Scientist: The target is the DUF4348 domain-containing protein from Porphyromonas: MRHFLFFGLFLSILFAACNKNNVEEFDLFMKQFNEDLSFQKSRVIFPLKYEGYDIETDSLMLQEIPEEEWEEVDLSWDPSYKTRETDAYDREIIERKDTTIVHFQGVNNGINLEAVFVCKEGKWFLLHLSDRSM

The starting nanobody, numbered sequentially, is: QVQLVESGGGLVQAGGSLRLSCAASGFTFNINPMHWYRQAPGKEREWVAAIRPGSGITHYADSVKGRFTISRDNAKNTVYLQMNSLKPEDTAVYYCNVLVKVKLFRYEDYWGQGTQVTVSA

In silico complex, binder last:
């Protein structure tokens, strides 16, 4: 009988790492990530990859932030951020199979920030931060 | 408190030159990029030029490239905009700007009061 194909489908569902059908909702994850700092730290992959300008060389460099050097981030955004008089920025979310990219682009300012999240076992984790703000 | 104070604006005839200055205080000037923006009456504020703090690499809007030069003096906490070959369409209030990092992944921008540049035909 062909019942092992049905059984294999159940096993595939149990072992599926991430896809849109068995992953936590990114918007709900992001809300908790921004509001609960203990939760935030638990969802960072250390050492965290960080791209930013080095103070001494003024060169864009890839660095690693170890857990003991972690400082909280605030990635919150709502539509009012796009139209405020100062510090205005827009947000773009780019969803891929097992990654989600959150990009903040300044509106009439030099803000250029990117956060890359990876999905592991149905949960989102921060993998990479990039700050190319001018 | 972050303070940016522009000066050097005025009335000039087309083809003329002006040099703007922006005196900065209240933040670590020598590690921050500095910018010039401008706003003509009834128009949105637009970016004009930027300069990196250490490398000194400069960037310009296409409309001013080749005519304007941004520079900085880290010892004086001052940024400059040399404006040559001025055109009536350069008429605007010119603003100095800095983005100051207040925590990881979060900035606040600060603006001067602006200085008026008027280019007559």
């Amino acid at each position: 009988m062909r019942h092992f194909l049905f059984f294999g489908l159940f096993l595939s569902i149990l072992f599926a790492a991430c896809n849109k059908n068995n992953v936590e909702e990114f918007d709900l994850f992001m809300k908790q990530f921004n509001e609960d700092l203990s939760f935030q730290k638990s969802r960072v992959i250390f050492p965290l990859k960080y791209e930013g300008y080095d103070i001494e060389t003024d060169s864009l460099m890839l660095q690693e932030i170890p857990e003991e050097e972690w400082e909280e981030v605030d990635l919150s955004w709502d539509p009012s951020y796009k139209t405020r008089e100062t510090d205005a920025y827009d947000r773009e979310i780019i969803e891929r199979k097992d990654t989600t990219i959150v990009h903040f682009q300044g509106v009439n300012n030099g803000i250029n920030l990117e956060a890359v999240f990876v999905c592991k076992e149905g949960k989102w984790f921060l993998l990479h931060l990039s700050d190319r703000s001018m | 408190q972050v303070q940016l104070v522009e000066s050097g604006g005025g009335l000039v005839q087309a083809g003329g030159s002006l040099r703007l200055s922006c005196a900065a205080s209240g933040f670590t000037f020598n590690i921050n990029p500095m910018h010039w923006y401008r706003q003509a009456p009834g128009k949105e504020r637009e970016w004009v030029a930027a300069i990196r703090p250490g490398s000194g690499i400069t960037h310009y809007a296409d409309s001013v490239k080749g005519r304007f030069t941004i520079s900085r003096d880290n010892a004086k906490n001052t940024v400059y905009l040399q404006m040559n070959s001025l055109k009536p369409e350069d008429t605007a209030v010119y603003y100095c700007n800095v983005l100051v990092k207040v925590k990881l992944f979060r900035y606040e921008d600060y603006w001067g009061q602006g200085t008026q540049v008027t280019v007559s035909a």

All structures and binding effects here are computed and would need experiments to confirm.

In CDR2, binder S55 hydrogen-bonds to target D58 through both backbone and side chain. What does S55K do?

Colleague: It is expected to make little difference. Lysine only grazes target T57, and binder G54 also loses its bond to D58, so those bonds appear dispensable here.

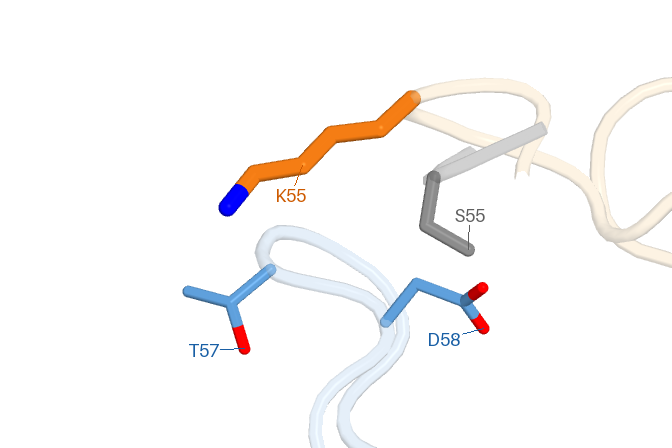
S55K near target T57 and D58, with the old side chain gray, the new one orange and target residues blue. In every panel, a dashed line is a polar contact in that particular model; the description keeps to bonds found in a majority of the models.

Scientist: In CDR1, I31 brushes target I55 and P33 rests on target M134. What about I31Y+P33Q?

Colleague: The pair is expected to hurt. Tyrosine packs on I55 and glutamine bonds to M134's backbone, but binder H35 stops packing on M134. That disturbance may outweigh the gains.

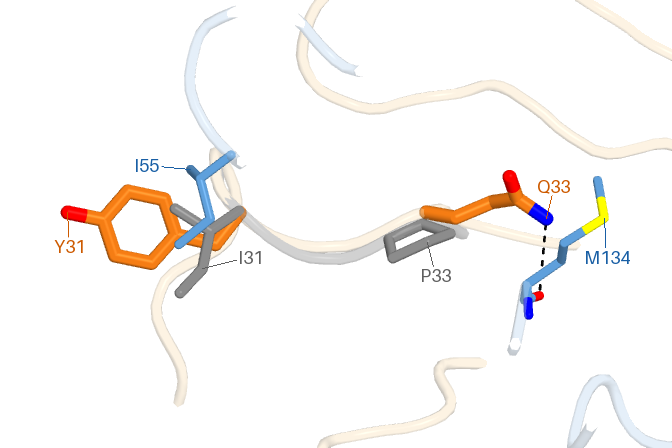
I31Y+P33Q with target I55 and M134.

Scientist: G54's backbone bonds to target D58, and L99 in CDR3 packs on target G110 and I111. And G54S+L99H?

Colleague: Expect that to hurt. Serine keeps the backbone bond, but histidine trades leucine's packing for a bond to target D87. Framework Y37 loses its hydrogen bonds, and binder K101 its salt bridge to target D131. Histidine may be too polar for that spot, though neither mutation is isolated.

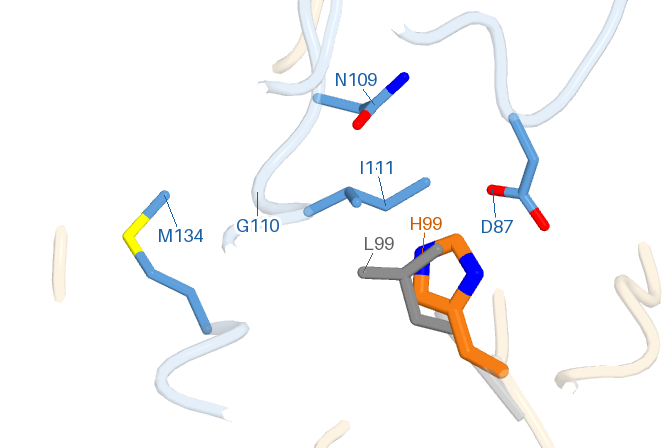
L99H with target D87, G110 and I111.

Scientist: Next is F105L+R106L+D109W in CDR3. F105 packs on target L75, L113, E114, L129 and S130, R106 pairs with target D74, and D109 touches target T86 and D87.

Colleague: Together they are expected to hurt. L105 reaches only target L129 and D131, L106 has no lasting contact, and tryptophan packs around D87 without the hydrogen bond. Losing the ring's broad coverage is one plausible cause.

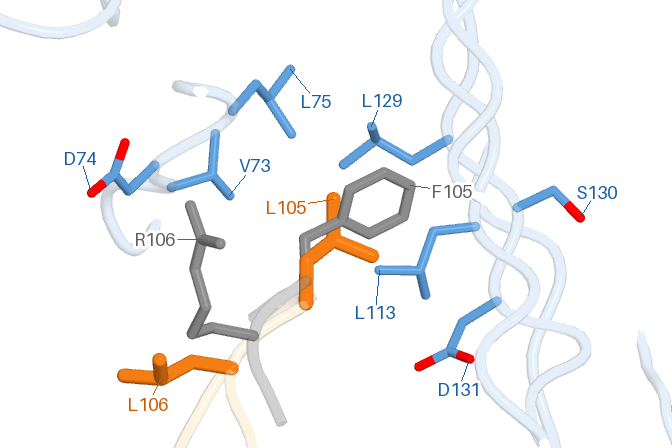
F105L+R106L with target D74, L75, L113 and L129.

Scientist: What if S55A removes the hydroxyl that bonds to target D58?

Colleague: The expected effect is neutral. Alanine's backbone bonds to target E56 and D58, and its neighbors add backbone bonds too, which probably compensates.

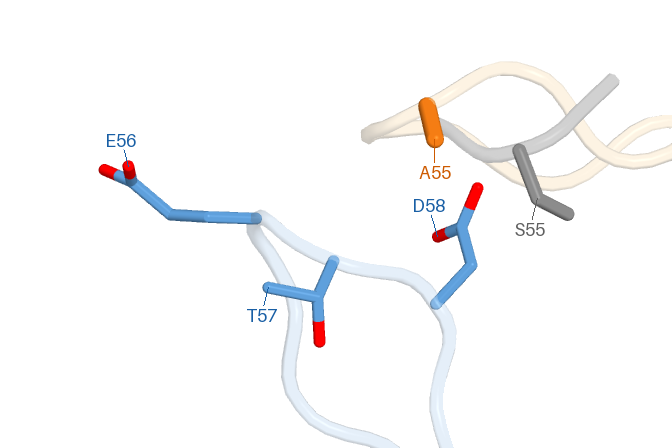
S55A with target E56, T57 and D58.

Scientist: Binder P53 packs on target D58, and G54 hydrogen-bonds to it. How does P53L+G54R fare?

Colleague: About level with the incumbent, by prediction. Leucine makes no stable contact, while arginine bonds to the backbone of target I55 and E56 and packs on E56 and D58. Gain and loss may cancel.

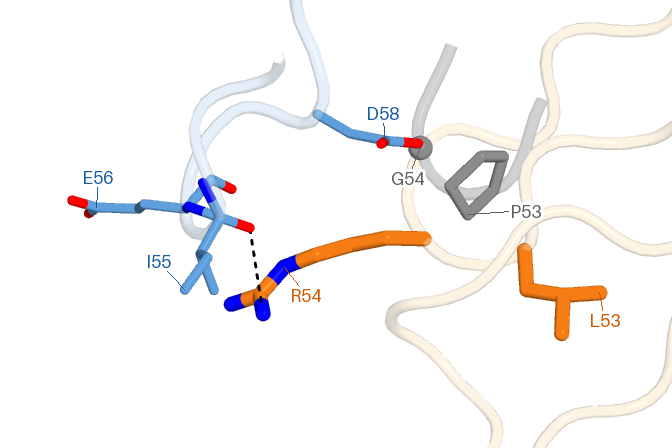
P53L+G54R with target I55, E56 and D58.

Scientist: D109 packs on target T86 and D87 and bonds to D87's backbone, despite their like charges. What about D109E?

Colleague: This is expected to help, and it becomes the incumbent. Glutamate keeps those contacts and adds a bond from its own backbone to D87. Its extra length may also ease the repulsion.

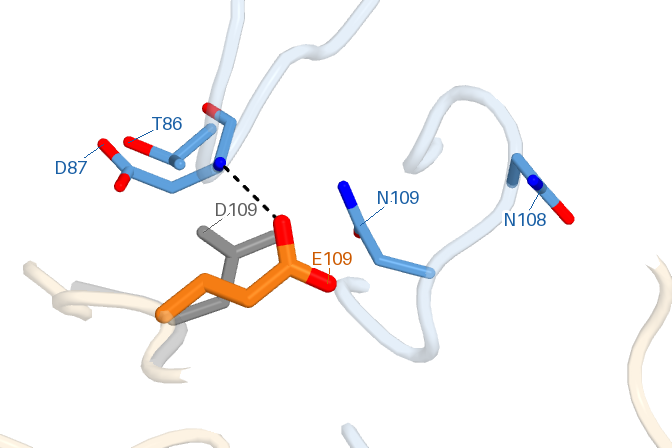
D109E with target T86 and D87.

Scientist: Then comes R106L+E108R+E109D. R106 forms a salt bridge with target D74, E108 skims target D87, and E109 bonds to D87.

Colleague: The combination is expected to help and is carried forward. L106 gives up D74, R108 packs on D87, and the restored aspartate keeps both hydrogen bonds. Replacing an acid with arginine beside D87 could relieve the crowding of negative charge, but the credit belongs to the set.

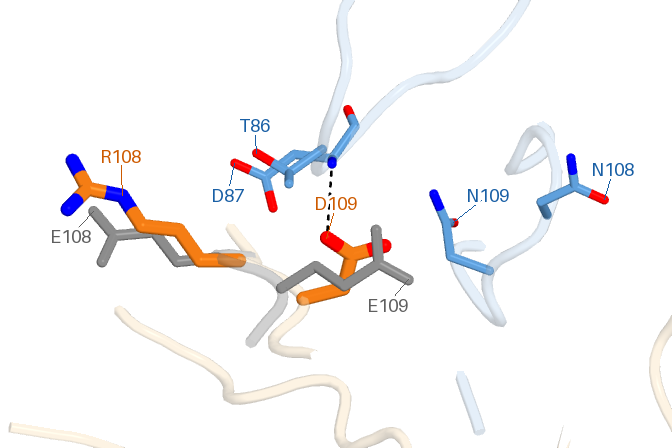
E108R+E109D with target T86, D87 and N109.

Scientist: R52 packs on target Y53 and forms a salt bridge with target D58, while F105 covers the patch around target L113 and L129. What does R52E+F105Y do?

Colleague: It is expected to hurt badly. Glutamate abandons Y53 and D58 for target M134. Tyrosine keeps most of the packing and bonds to the backbone of target E114 and S130. Reversing the charge near D58 seems the likelier cause, although burying a hydroxyl could also cost.

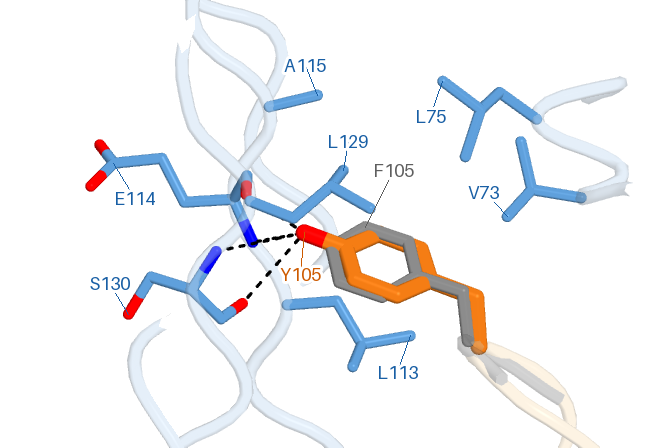
F105Y with target L113, E114, L129 and S130.

Scientist: And P53I+K103L? The proline lies against target D58, and the lysine, in CDR3, pairs with target E72.

Colleague: Expect them to hurt considerably. Isoleucine packs on target I55 and D58, but binder G54 and S55 lose their D58 bonds, and leucine hardly reaches E72. Since S55K sheds those bonds without a predicted penalty, the missing salt bridge may matter more.

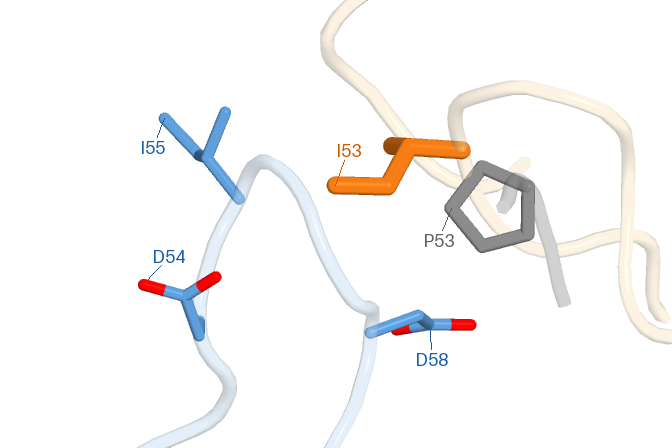
P53I with target I55 and D58.

Scientist: V102 has no regular contact, K103 pairs with target E72, and L104 nestles among target Y50, I65, W70, V73 and L129. What about V102P+K103G+L104Y?

Colleague: These are expected to hurt a great deal. Proline adds no contact, glycine drops the salt bridge, and tyrosine touches only target Y50, I65 and E71. The ring may fit leucine's hydrophobic site poorly, and proline and glycine could reshape the loop.

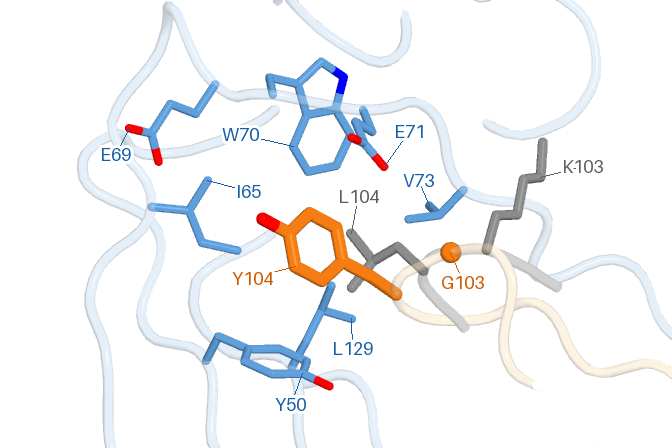
K103G+L104Y with target Y50, I65, E71 and V73.

Scientist: Consider S55K+F105K+D109R, where the old residues touch target D58, the L113 patch and D87, respectively.

Colleague: That is expected to hurt severely. No reliable binding pose emerges, so the new contacts are unknown. S55K alone looks neutral, which points toward the charge placed on a hydrophobic patch, the reversal at binder 109, or both.

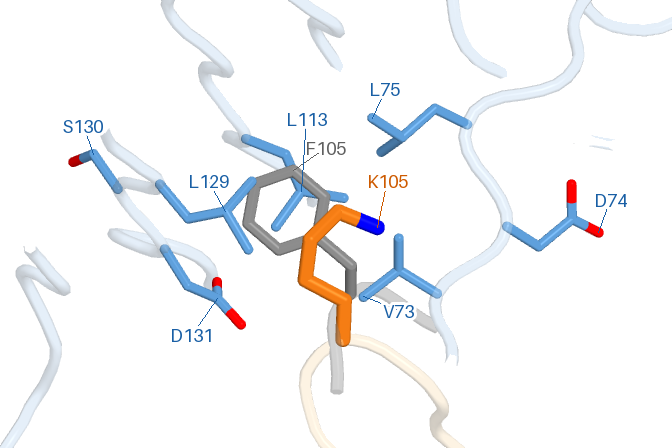
F105K with target L75, L113 and L129.

Scientist: G54 bonds to target D58 through its backbone. What happens with G54V?

Colleague: Little change is expected. Valine keeps that bond and packs on D58, so there seems to be room for a side chain, but no benefit.

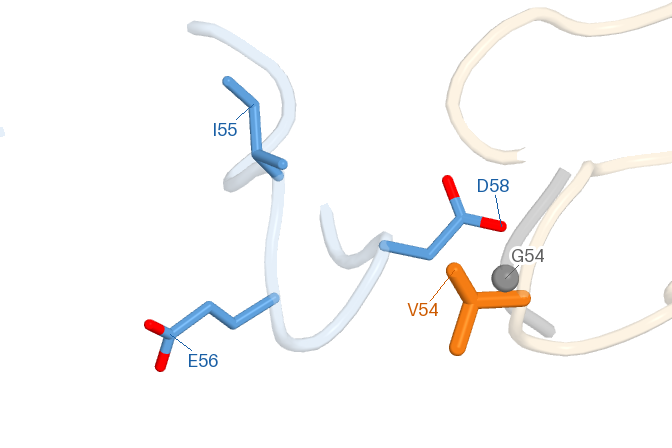
G54V with target I55, E56 and D58.

Scientist: How about R52I+P53D+L99W? R52 and P53 both meet target D58, and L99 sits on target G110 and I111.

Colleague: The trio is expected to hurt heavily, and its pose is too uncertain to read contacts from. Removing arginine while adding an acid near D58 could be repulsive, and tryptophan may be too bulky.

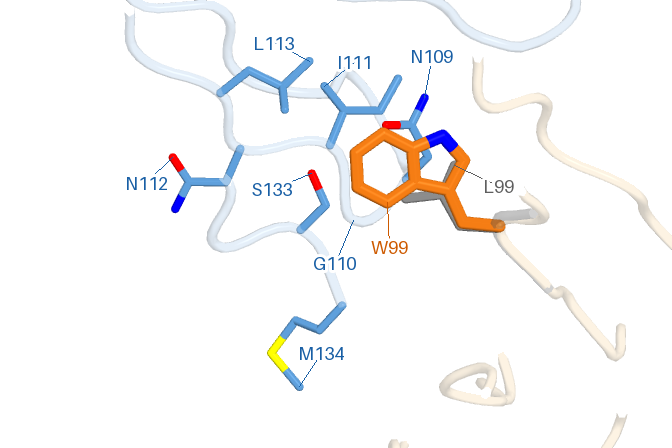
L99W laid onto the incumbent's pose, with target G110, I111 and M134.

Scientist: Binder D109 packs on target T86 and N109 and bonds twice to target D87. What does D109H do?

Colleague: Even alone, it is expected to hurt sharply. Histidine keeps its backbone bond to D87 and bonds to N109, but loses the T86 packing and the bond to D87's backbone. That bond may need a carboxylate, though the contacts don't explain so large a drop.

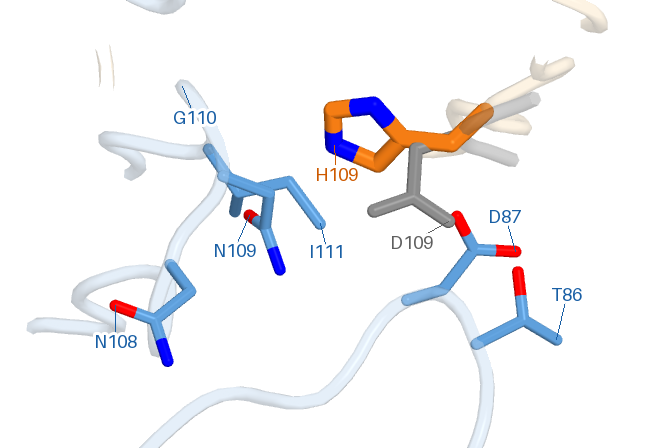
D109H with target T86, D87 and N109.

Scientist: And S55T+V102L? The serine bonds to and packs on target D58, while the valine makes no consistent contact.

Colleague: They are expected to help, giving a new incumbent. Threonine keeps serine's interactions and leucine stays off the target, so the contacts don't account for the gain.

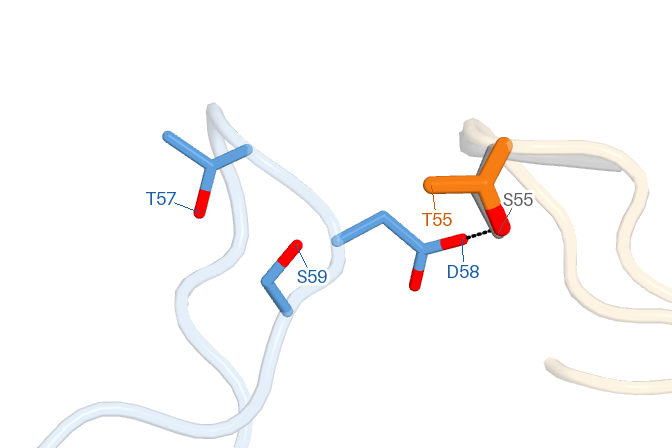
S55T with target T57, D58 and S59.

Scientist: Which design is best overall?

Colleague: That one, carrying S55T+V102L+R106L+E108R, with binder 109 back to aspartate. It is predicted to be far better than the start, with a confidently modelled interface in which R108 forms a salt bridge to target D87.

Its sequence is: QVQLVESGGGLVQAGGSLRLSCAASGFTFNINPMHWYRQAPGKEREWVAAIRPGTGITHYADSVKGRFTISRDNAKNTVYLQMNSLKPEDTAVYYCNVLVKLKLFLYRDYWGQGTQVTVSA

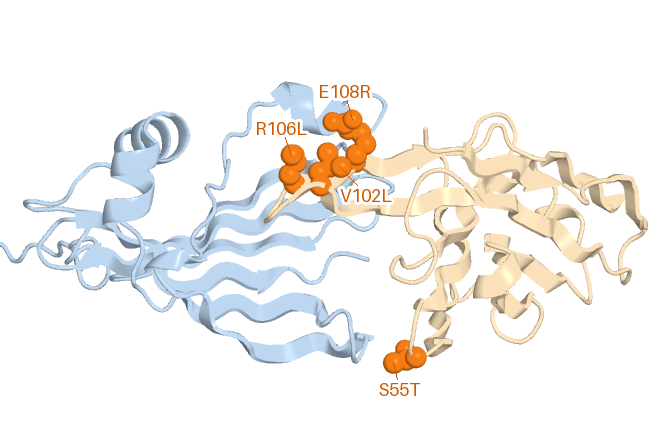
The whole final complex, with the target pale blue, the binder pale orange and side chains that differ from the start as orange spheres.

Scientist: What does this target want from a binder?

Colleague: The predictions favor a hydrophobic CDR3 core: L104 against target Y50, V73 and L129, F105 across target L75, L113 and L129, and L99 on target I111. Around it, basic side chains meet the target's acids: R52 with D58, K101 with D131, K103 with E72, and R108 with D87. Binder P33, H35 and H59 surround target M134, and Y107 bonds to target D131. Much of this rests on combined mutations or on contacts alone.

Binder 109 favors aspartate or glutamate despite the nearby target D87, while binder 54 and 55 tolerate variety and the R106 salt bridge appears expendable. The predictions argue against histidine at binder 109 and, less directly, against acids facing target D58, losing K103, or placing polar, charged or oversized side chains in the hydrophobic core.